Nanobody design against a SEC-C motif-containing protein from Actinomycetes

Target sequence: MHRGEETAETAVRLMRSRFSAFAVEDEAYLLATWHPATRPERIGFDDGTRWTRLEVVRTEGGGPEDDRGLVEFRAHYLAGTEPGEMHEVSRFVRHDGRWVYVRGKVS

Starting nanobody, numbered sequentially along the chain: QVQLVESGGALVQPGGSLRLSCAASGFFPSVLFVRWYRQAPGKEREWVAGMVVRTGSTSYEDSVKGRFTISRDDARNTVYLQMNSLKPEDTAVYYCNVSNMISYWGQGTQVTVSS

The two are predicted to dock like this:
Amino acid sequence: MHRGEETAETAVRLMRSRFSAFAVEDEAYLLATWHPATRPERIGFDDGTRWTRLEVVRTEGGGPEDDRGLVEFRAHYLAGTEPGEMHEVSRFVRHDGRWVYVRGKVS
Amino acid sequence: QVQLVESGGALVQPGGSLRLSCAASGFFPSVLFVRWYRQAPGKEREWVAGMVVRTGSTSYEDSVKGRFTISRDDARNTVYLQMNSLKPEDTAVYYCNVSNMISYWGQGTQVTVSS
Repeated sequence: MHRGEETAETAVRLMRSRFSAFAVEDEAYLLATWHPATRPERIGFDDGTRWTRLEVVRTEGGGPEDDRGLVEFRAHYLAGTEPGEMHEVSRFVRHDGRWVYVRGKVS
Repeated sequence: QVQLVESGGALVQPGGSLRLSCAASGFFPSVLFVRWYRQAPGKEREWVAGMVVRTGSTSYEDSVKGRFTISRDDARNTVYLQMNSLKPEDTAVYYCNVSNMISYWGQGTQVTVSS
């Protein structure tokens, strides 16, 4: 993707954009915003799950002046007609001047 | 990089038992769902069993209910499929699948049930 001048200013903004990208299965955007050391070669999307809403619970760092950030969130989904939620703490860092996703811990 | 590795597949007689394992290289990824699939020669891959990690709730394809049990060892971060009363129809490559927003697959382990 060639949109280098439109990058997330904060880790939270990156996370929200990535959540939207998961919802529309935008593989290219997800891979482009993933730290190379943890990035998968391909993304397998789970067609049985529809991601519906993102709730940010708290953050640590991740601001415009930071180079690391943690974002704790609840991602709501439907599995068929059954609602559920994923609770995760995601780690973000600056890599070559841009916020990228590193990894998450689901609880 | 996360790589899932299944193990425990073998040649076994009808009526026998096997225990399949699924682990990650390094650490097991944080996931919502764990599933086992199988693919017999010339057939489509089919779902066999599933577990919701947070609640421990399990579900099974009709032909394996009562014979197969999916489980997870939290201490080892390993997923198992216990297969009892094996039949020739259970012959397949068995695949571990784990997912959250991303789905991860293993390479498979061969189970052969034959006299």

None of these binders was made or assayed, and all structures and binding effects are predictions.

Compared with the starting nanobody, the mutant carrying Phe33Lys in CDR1 showed a predicted loss of affinity. The mutation traded an aromatic ring for a flexible, positively charged side chain. Neither molecule had a reliable pose, so no contact could explain the loss.

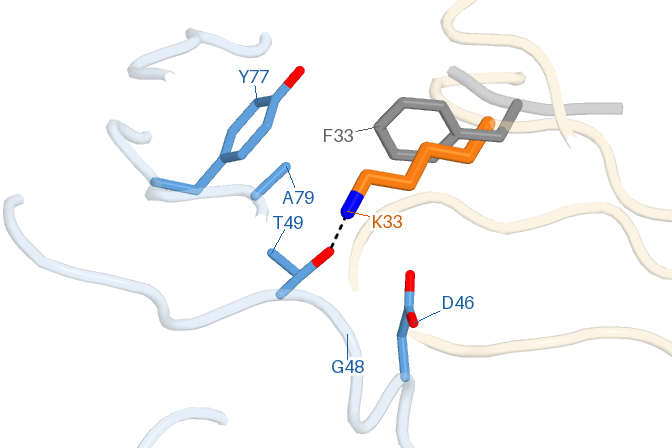
Phe33Lys near target Asp46, Thr49 and Tyr77, with the old side chain in gray, the new one in orange and target residues in blue. Only one of the repeated predictions is pictured each time, with dashes for its possible hydrogen bonds; the description keeps to bonds found in a majority of the models.

Introducing Leu32Trp/Ser103Asp was predicted to lower binding. The pair added bulk to CDR1 and a negative charge to CDR3, but placement on the target stayed uncertain and neither mutation could be singled out.

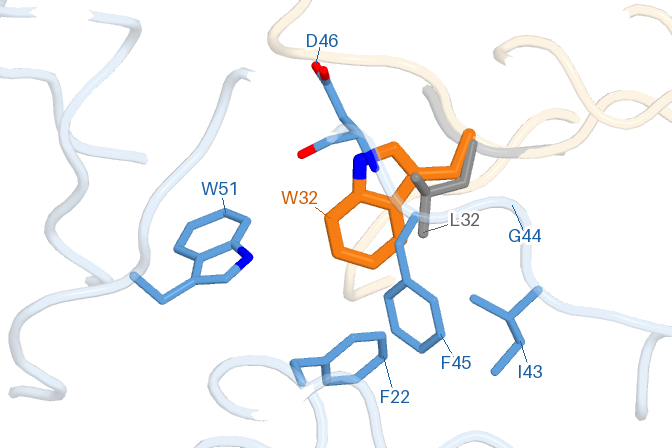
Leu32Trp near target Phe22, Phe45 and Trp51, with the old binder laid onto the new pose.

Swapping in Phe33Leu/Met101Asp left the nanobody a weaker predicted binder. CDR1 lost a ring, and a hydrophobic CDR3 residue became acidic. Again there was no trustworthy pose to interpret.

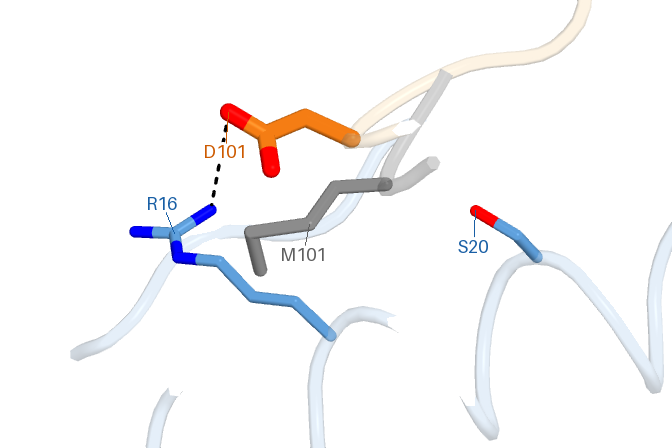
Met101Asp near target Arg16 and Ser20, with the old binder superimposed on the new pose.

In the Arg35Phe/Ile102Val mutant, the modelled interaction was weakened. The pair removed a positive charge from CDR1 and shortened a CDR3 side chain. The binding mode was still unsettled, and the starting nanobody remained the working design.

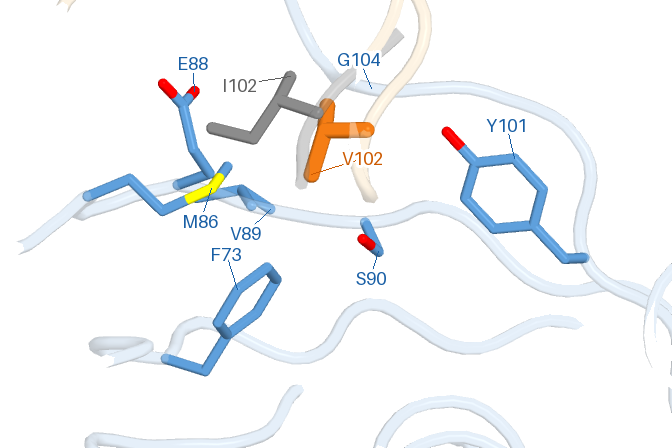
Ile102Val near target Phe73, Met86 and Tyr101, with the old binder overlaid on the new pose.

Relative to the working design, the Arg54His/Met101Phe mutant showed a predicted gain in affinity. A credible pose now appeared. In CDR3, Phe101 nestled among the target's Met15, Phe19, Phe22, Trp51, Phe73, Ala75 and Met86, while His54 in CDR2 rested against the target's terminal Ser107. A rigid, nonpolar ring suits such an aromatic pocket, making Phe101 a plausible anchor, although the two mutations were not separated. Both were carried forward.

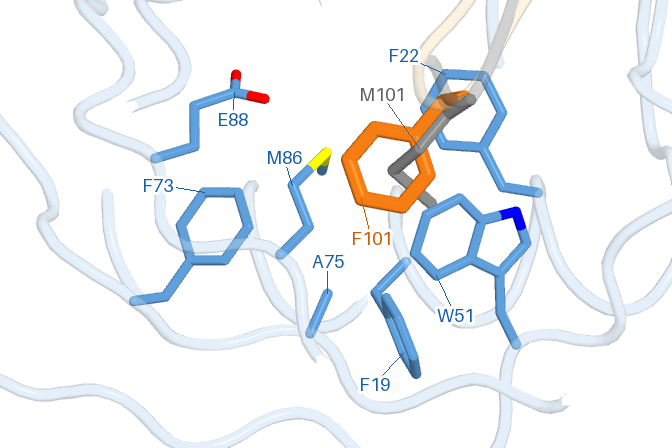
Met101Phe among target Phe19, Phe22, Trp51, Phe73, Ala75 and Met86.

Introducing Asn100Gly was predicted to raise binding. This CDR3 asparagine had leaned on target Met86, whereas glycine only grazed target Trp51 and Met86. Meanwhile, the binder's Ser30 gained packing against target Met86 and a hydrogen bond to target Glu88. Removing the side chain may have let the neighboring loops settle closer to the target. Gly100 joined the working design.

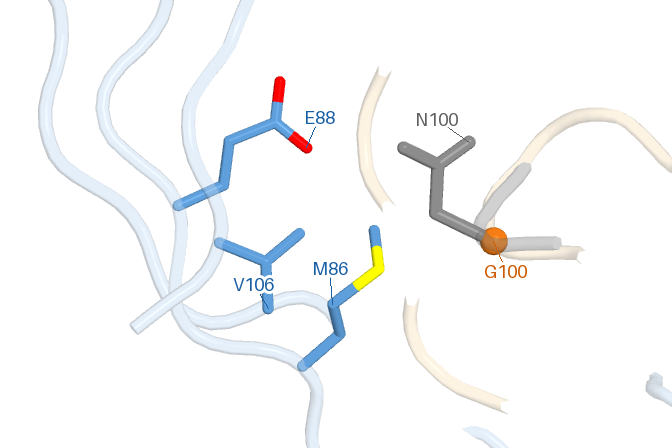
Asn100Gly beside target Met86, Glu88 and Val106.

Swapping in Ser30His made the nanobody a much weaker predicted binder. Like serine, this CDR1 histidine hydrogen-bonded to target Glu88, but it packed against that residue instead of target Met86. The ring may have fitted awkwardly, though the contacts did not account for so large a loss. Ser30 stayed.

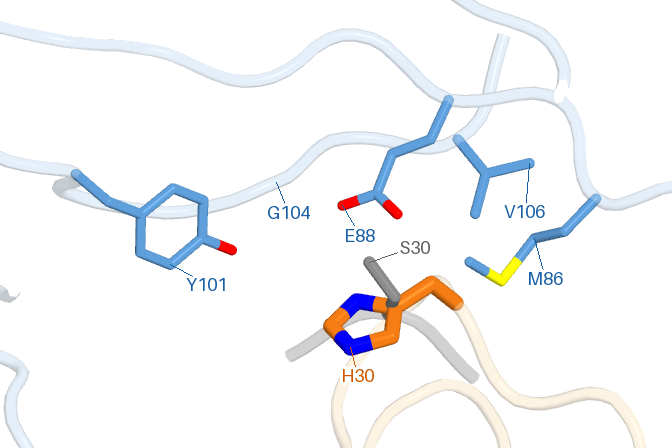
Ser30His near target Met86, Glu88 and Tyr101.

In the Gly100Met mutant, the modelled interaction was greatly weakened. Glycine's light touch on target Trp51 and Met86 gave way to a complex with no dependable pose. There was probably too little room for a long side chain next to the binder's Phe101, even a hydrophobic one, and glycine was retained.

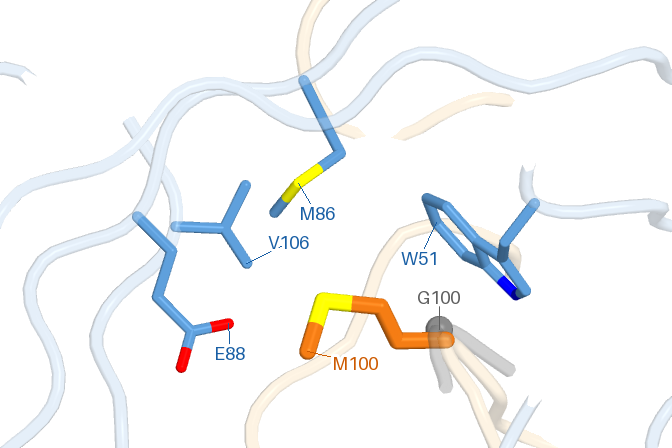
Gly100Met near target Trp51, Met86 and Glu88.

Against the working design, the Arg35Trp/His54Ser mutant showed a large predicted loss of affinity. The binder's Arg35 had formed a salt bridge with target Asp46, and its His54 had just brushed target Ser107. With both replaced, the pose became unreliable. Losing the charge pair was a plausible cause, but the effects could not be disentangled, and neither mutation was kept.

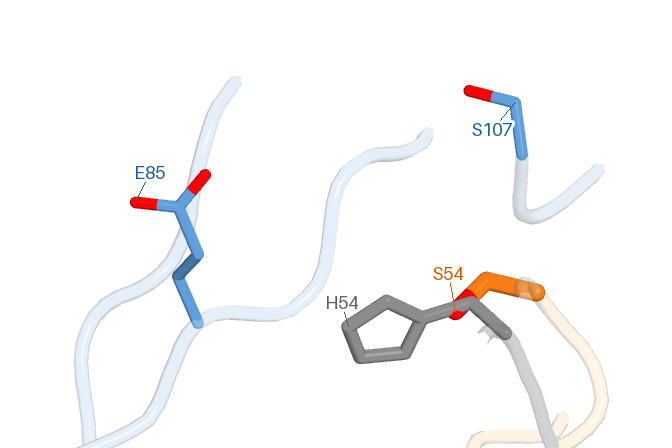
His54Ser near target Glu85 and Ser107.

Introducing Pro29Asp was predicted to improve binding. The CDR1 proline had made only glancing contact with target Gly104. Aspartate hydrogen-bonded to that residue's backbone and to target Tyr101, against which it also packed. The binder's Ser30 gained its own hydrogen bond to target Tyr101 while leaving target Met86, and its Ile102 lost contact with target Trp34. A carboxylate accepts hydrogen bonds that proline's ring cannot, and the new polar network apparently outweighed the lost packing. Asp29 was carried forward.

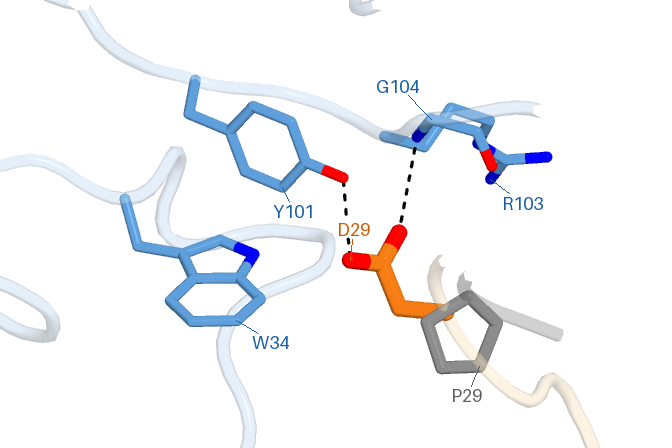
Pro29Asp near target Tyr101, Arg103 and Gly104.

Swapping in Phe33His/His54Lys left the nanobody a weaker predicted binder. Position 33 still packed against target Tyr77, and position 54 against target Ser107, so the contacts offered no clear explanation. Both replacements were more hydrophilic and may have made poorer packing partners. The pair was dropped.

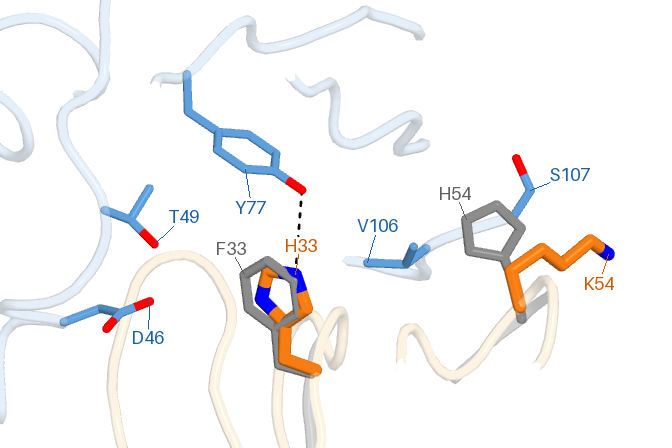
Phe33His/His54Lys with target Thr49, Tyr77, Val106 and Ser107.

In the Phe33Tyr mutant, the modelled interaction was weakened. Either ring lay against target Tyr77, and the added hydroxyl found no hydrogen-bond partner on the target. It may have given up contact with water for no return. Phe33 stayed.

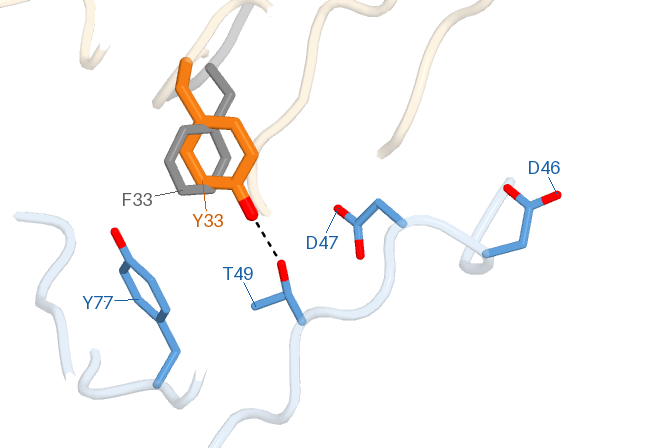
Phe33Tyr near target Asp46, Asp47, Thr49 and Tyr77.

Compared with the working design, the Gly100Asp mutant showed a steep predicted loss of affinity. Where glycine had skimmed target Trp51 and Met86, aspartate packed on target Met86 and brought its negative charge close to target Glu88. The binder's Ser30 also lost its hydrogen bonds to target Glu88 and Tyr101. Repulsion probably compounded the crowding suggested by asparagine and methionine here, and Gly100 was kept.

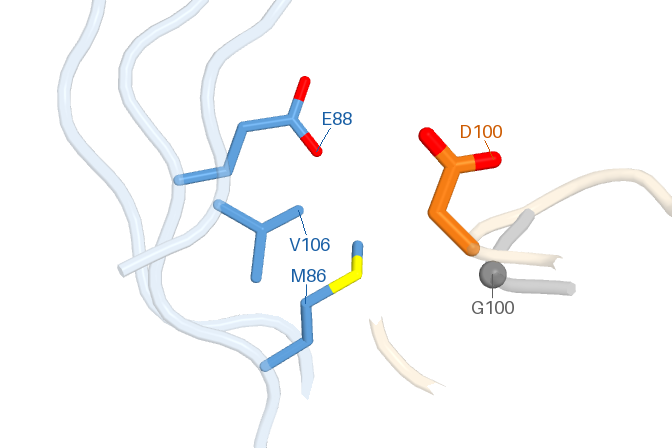
Gly100Asp beside target Met86, Glu88 and Val106.

Introducing Ser30Ile was predicted to leave binding about the same. Isoleucine gave up the hydrogen bonds to target Glu88 and Tyr101 and packed against target Gly104. Elsewhere, the binder's Gln1, Asp29 and Ile102 picked up packing with target Pro40, Lys105 and Trp34, respectively. These gains seemed to offset the lost bonds, implying that position 30 needed neither a hydroxyl nor a very small side chain. The working design kept serine.

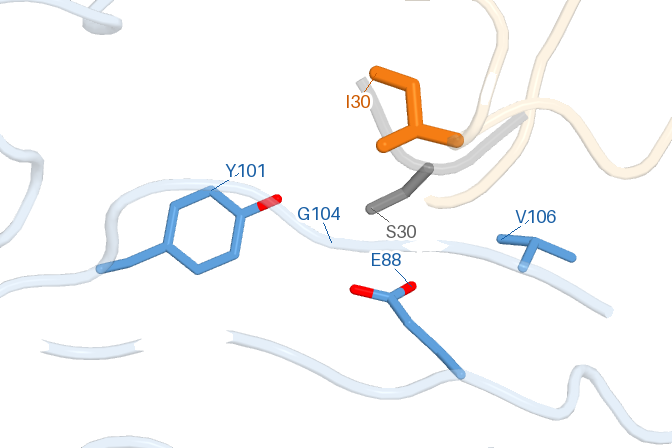
Ser30Ile near target Glu88, Tyr101 and Gly104.

Swapping in Ser99Ala/Ile102Val made the nanobody a stronger predicted binder. In CDR3, position 99 shifted its faint contact from target Asp46 to Asp47. Val102 kept isoleucine's packing on target Ile43 but exchanged target Phe22 for Trp34. The backbone hydrogen bond from the binder's Ser103 moved from target Gly44 to Ile43, and the binder's Arg35 and Tyr37 gained packing on target Asp47. The smaller side chains may have let this target loop seat differently. Neither mutation could be credited alone, and Ile102Val had earlier fared worse alongside Arg35Phe. Both entered the working design.

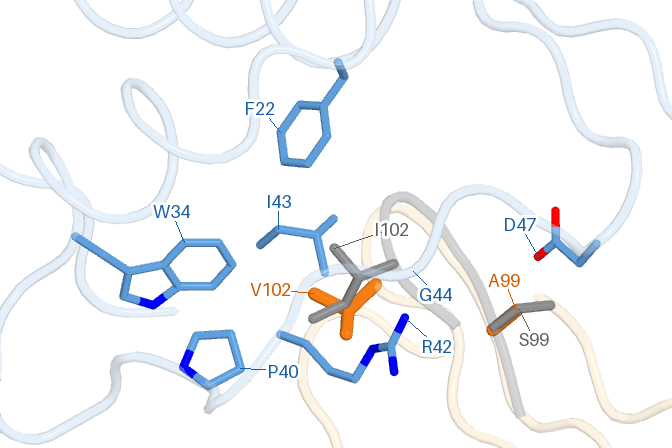
Ser99Ala/Ile102Val with target Phe22, Trp34, Ile43 and Asp47.

In the His54Lys mutant, the modelled interaction was weakened. The binder's His54 had hydrogen-bonded to the backbone of target Val106 and packed against target Val106 and Ser107. Lysine moved the hydrogen bond to the backbone of target Ser107 and lost target Val106 altogether. The compact ring probably fitted the end of the target chain better than a long, flexible side chain, so His54 stayed.

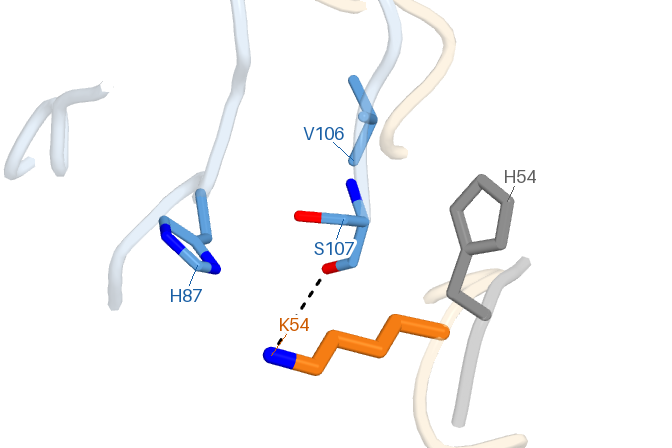
His54Lys near target His87, Val106 and Ser107.

The best design overall carried Pro29Asp/Arg54His/Ser99Ala/Asn100Gly/Met101Phe/Ile102Val. It was predicted to bind far better than the starting nanobody, and its interface was modelled with confidence.

Final sequence: QVQLVESGGALVQPGGSLRLSCAASGFFDSVLFVRWYRQAPGKEREWVAGMVVHTGSTSYEDSVKGRFTISRDDARNTVYLQMNSLKPEDTAVYYCNVAGFVSYWGQGTQVTVSS

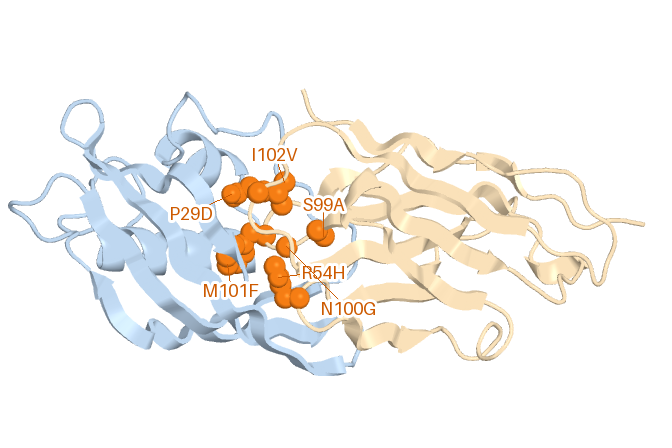
The final complex, with the target in pale blue, the binder in pale orange and side chains that differ from the start as orange spheres.

Taken together, the predictions favored an interface built around phenylalanine at binder position 101, filling the target's hydrophobic pocket at Phe19, Phe22, Trp51 and Phe73. They favored glycine just before it, and Ala99 and Val102 as a pair, with the valine against target Trp34 and Ile43. In CDR1, the preferred residues were a hydrogen-bond-accepting aspartate at 29, facing target Tyr101 and Gly104, and phenylalanine at 33, against target Tyr77. Position 30 accepted serine or isoleucine, and histidine at 54 suited the target's C-terminus.

In the final model, the target's acidic Asp46 and Asp47 were met by a salt bridge from the binder's Arg35 to the latter, and by hydrogen bonds from its Ser103 and framework Tyr37 and Trp105. The binder's Phe27 packed on target Arg103, and its Leu32 on target Tyr77 and Met86, though none of these supporting positions was mutated alone. The predictions argued most strongly against bulk or negative charge at binder position 100, histidine at 30, and replacing Arg35 and His54 together. They also disfavored lysine at 54 and every tested replacement of Phe33.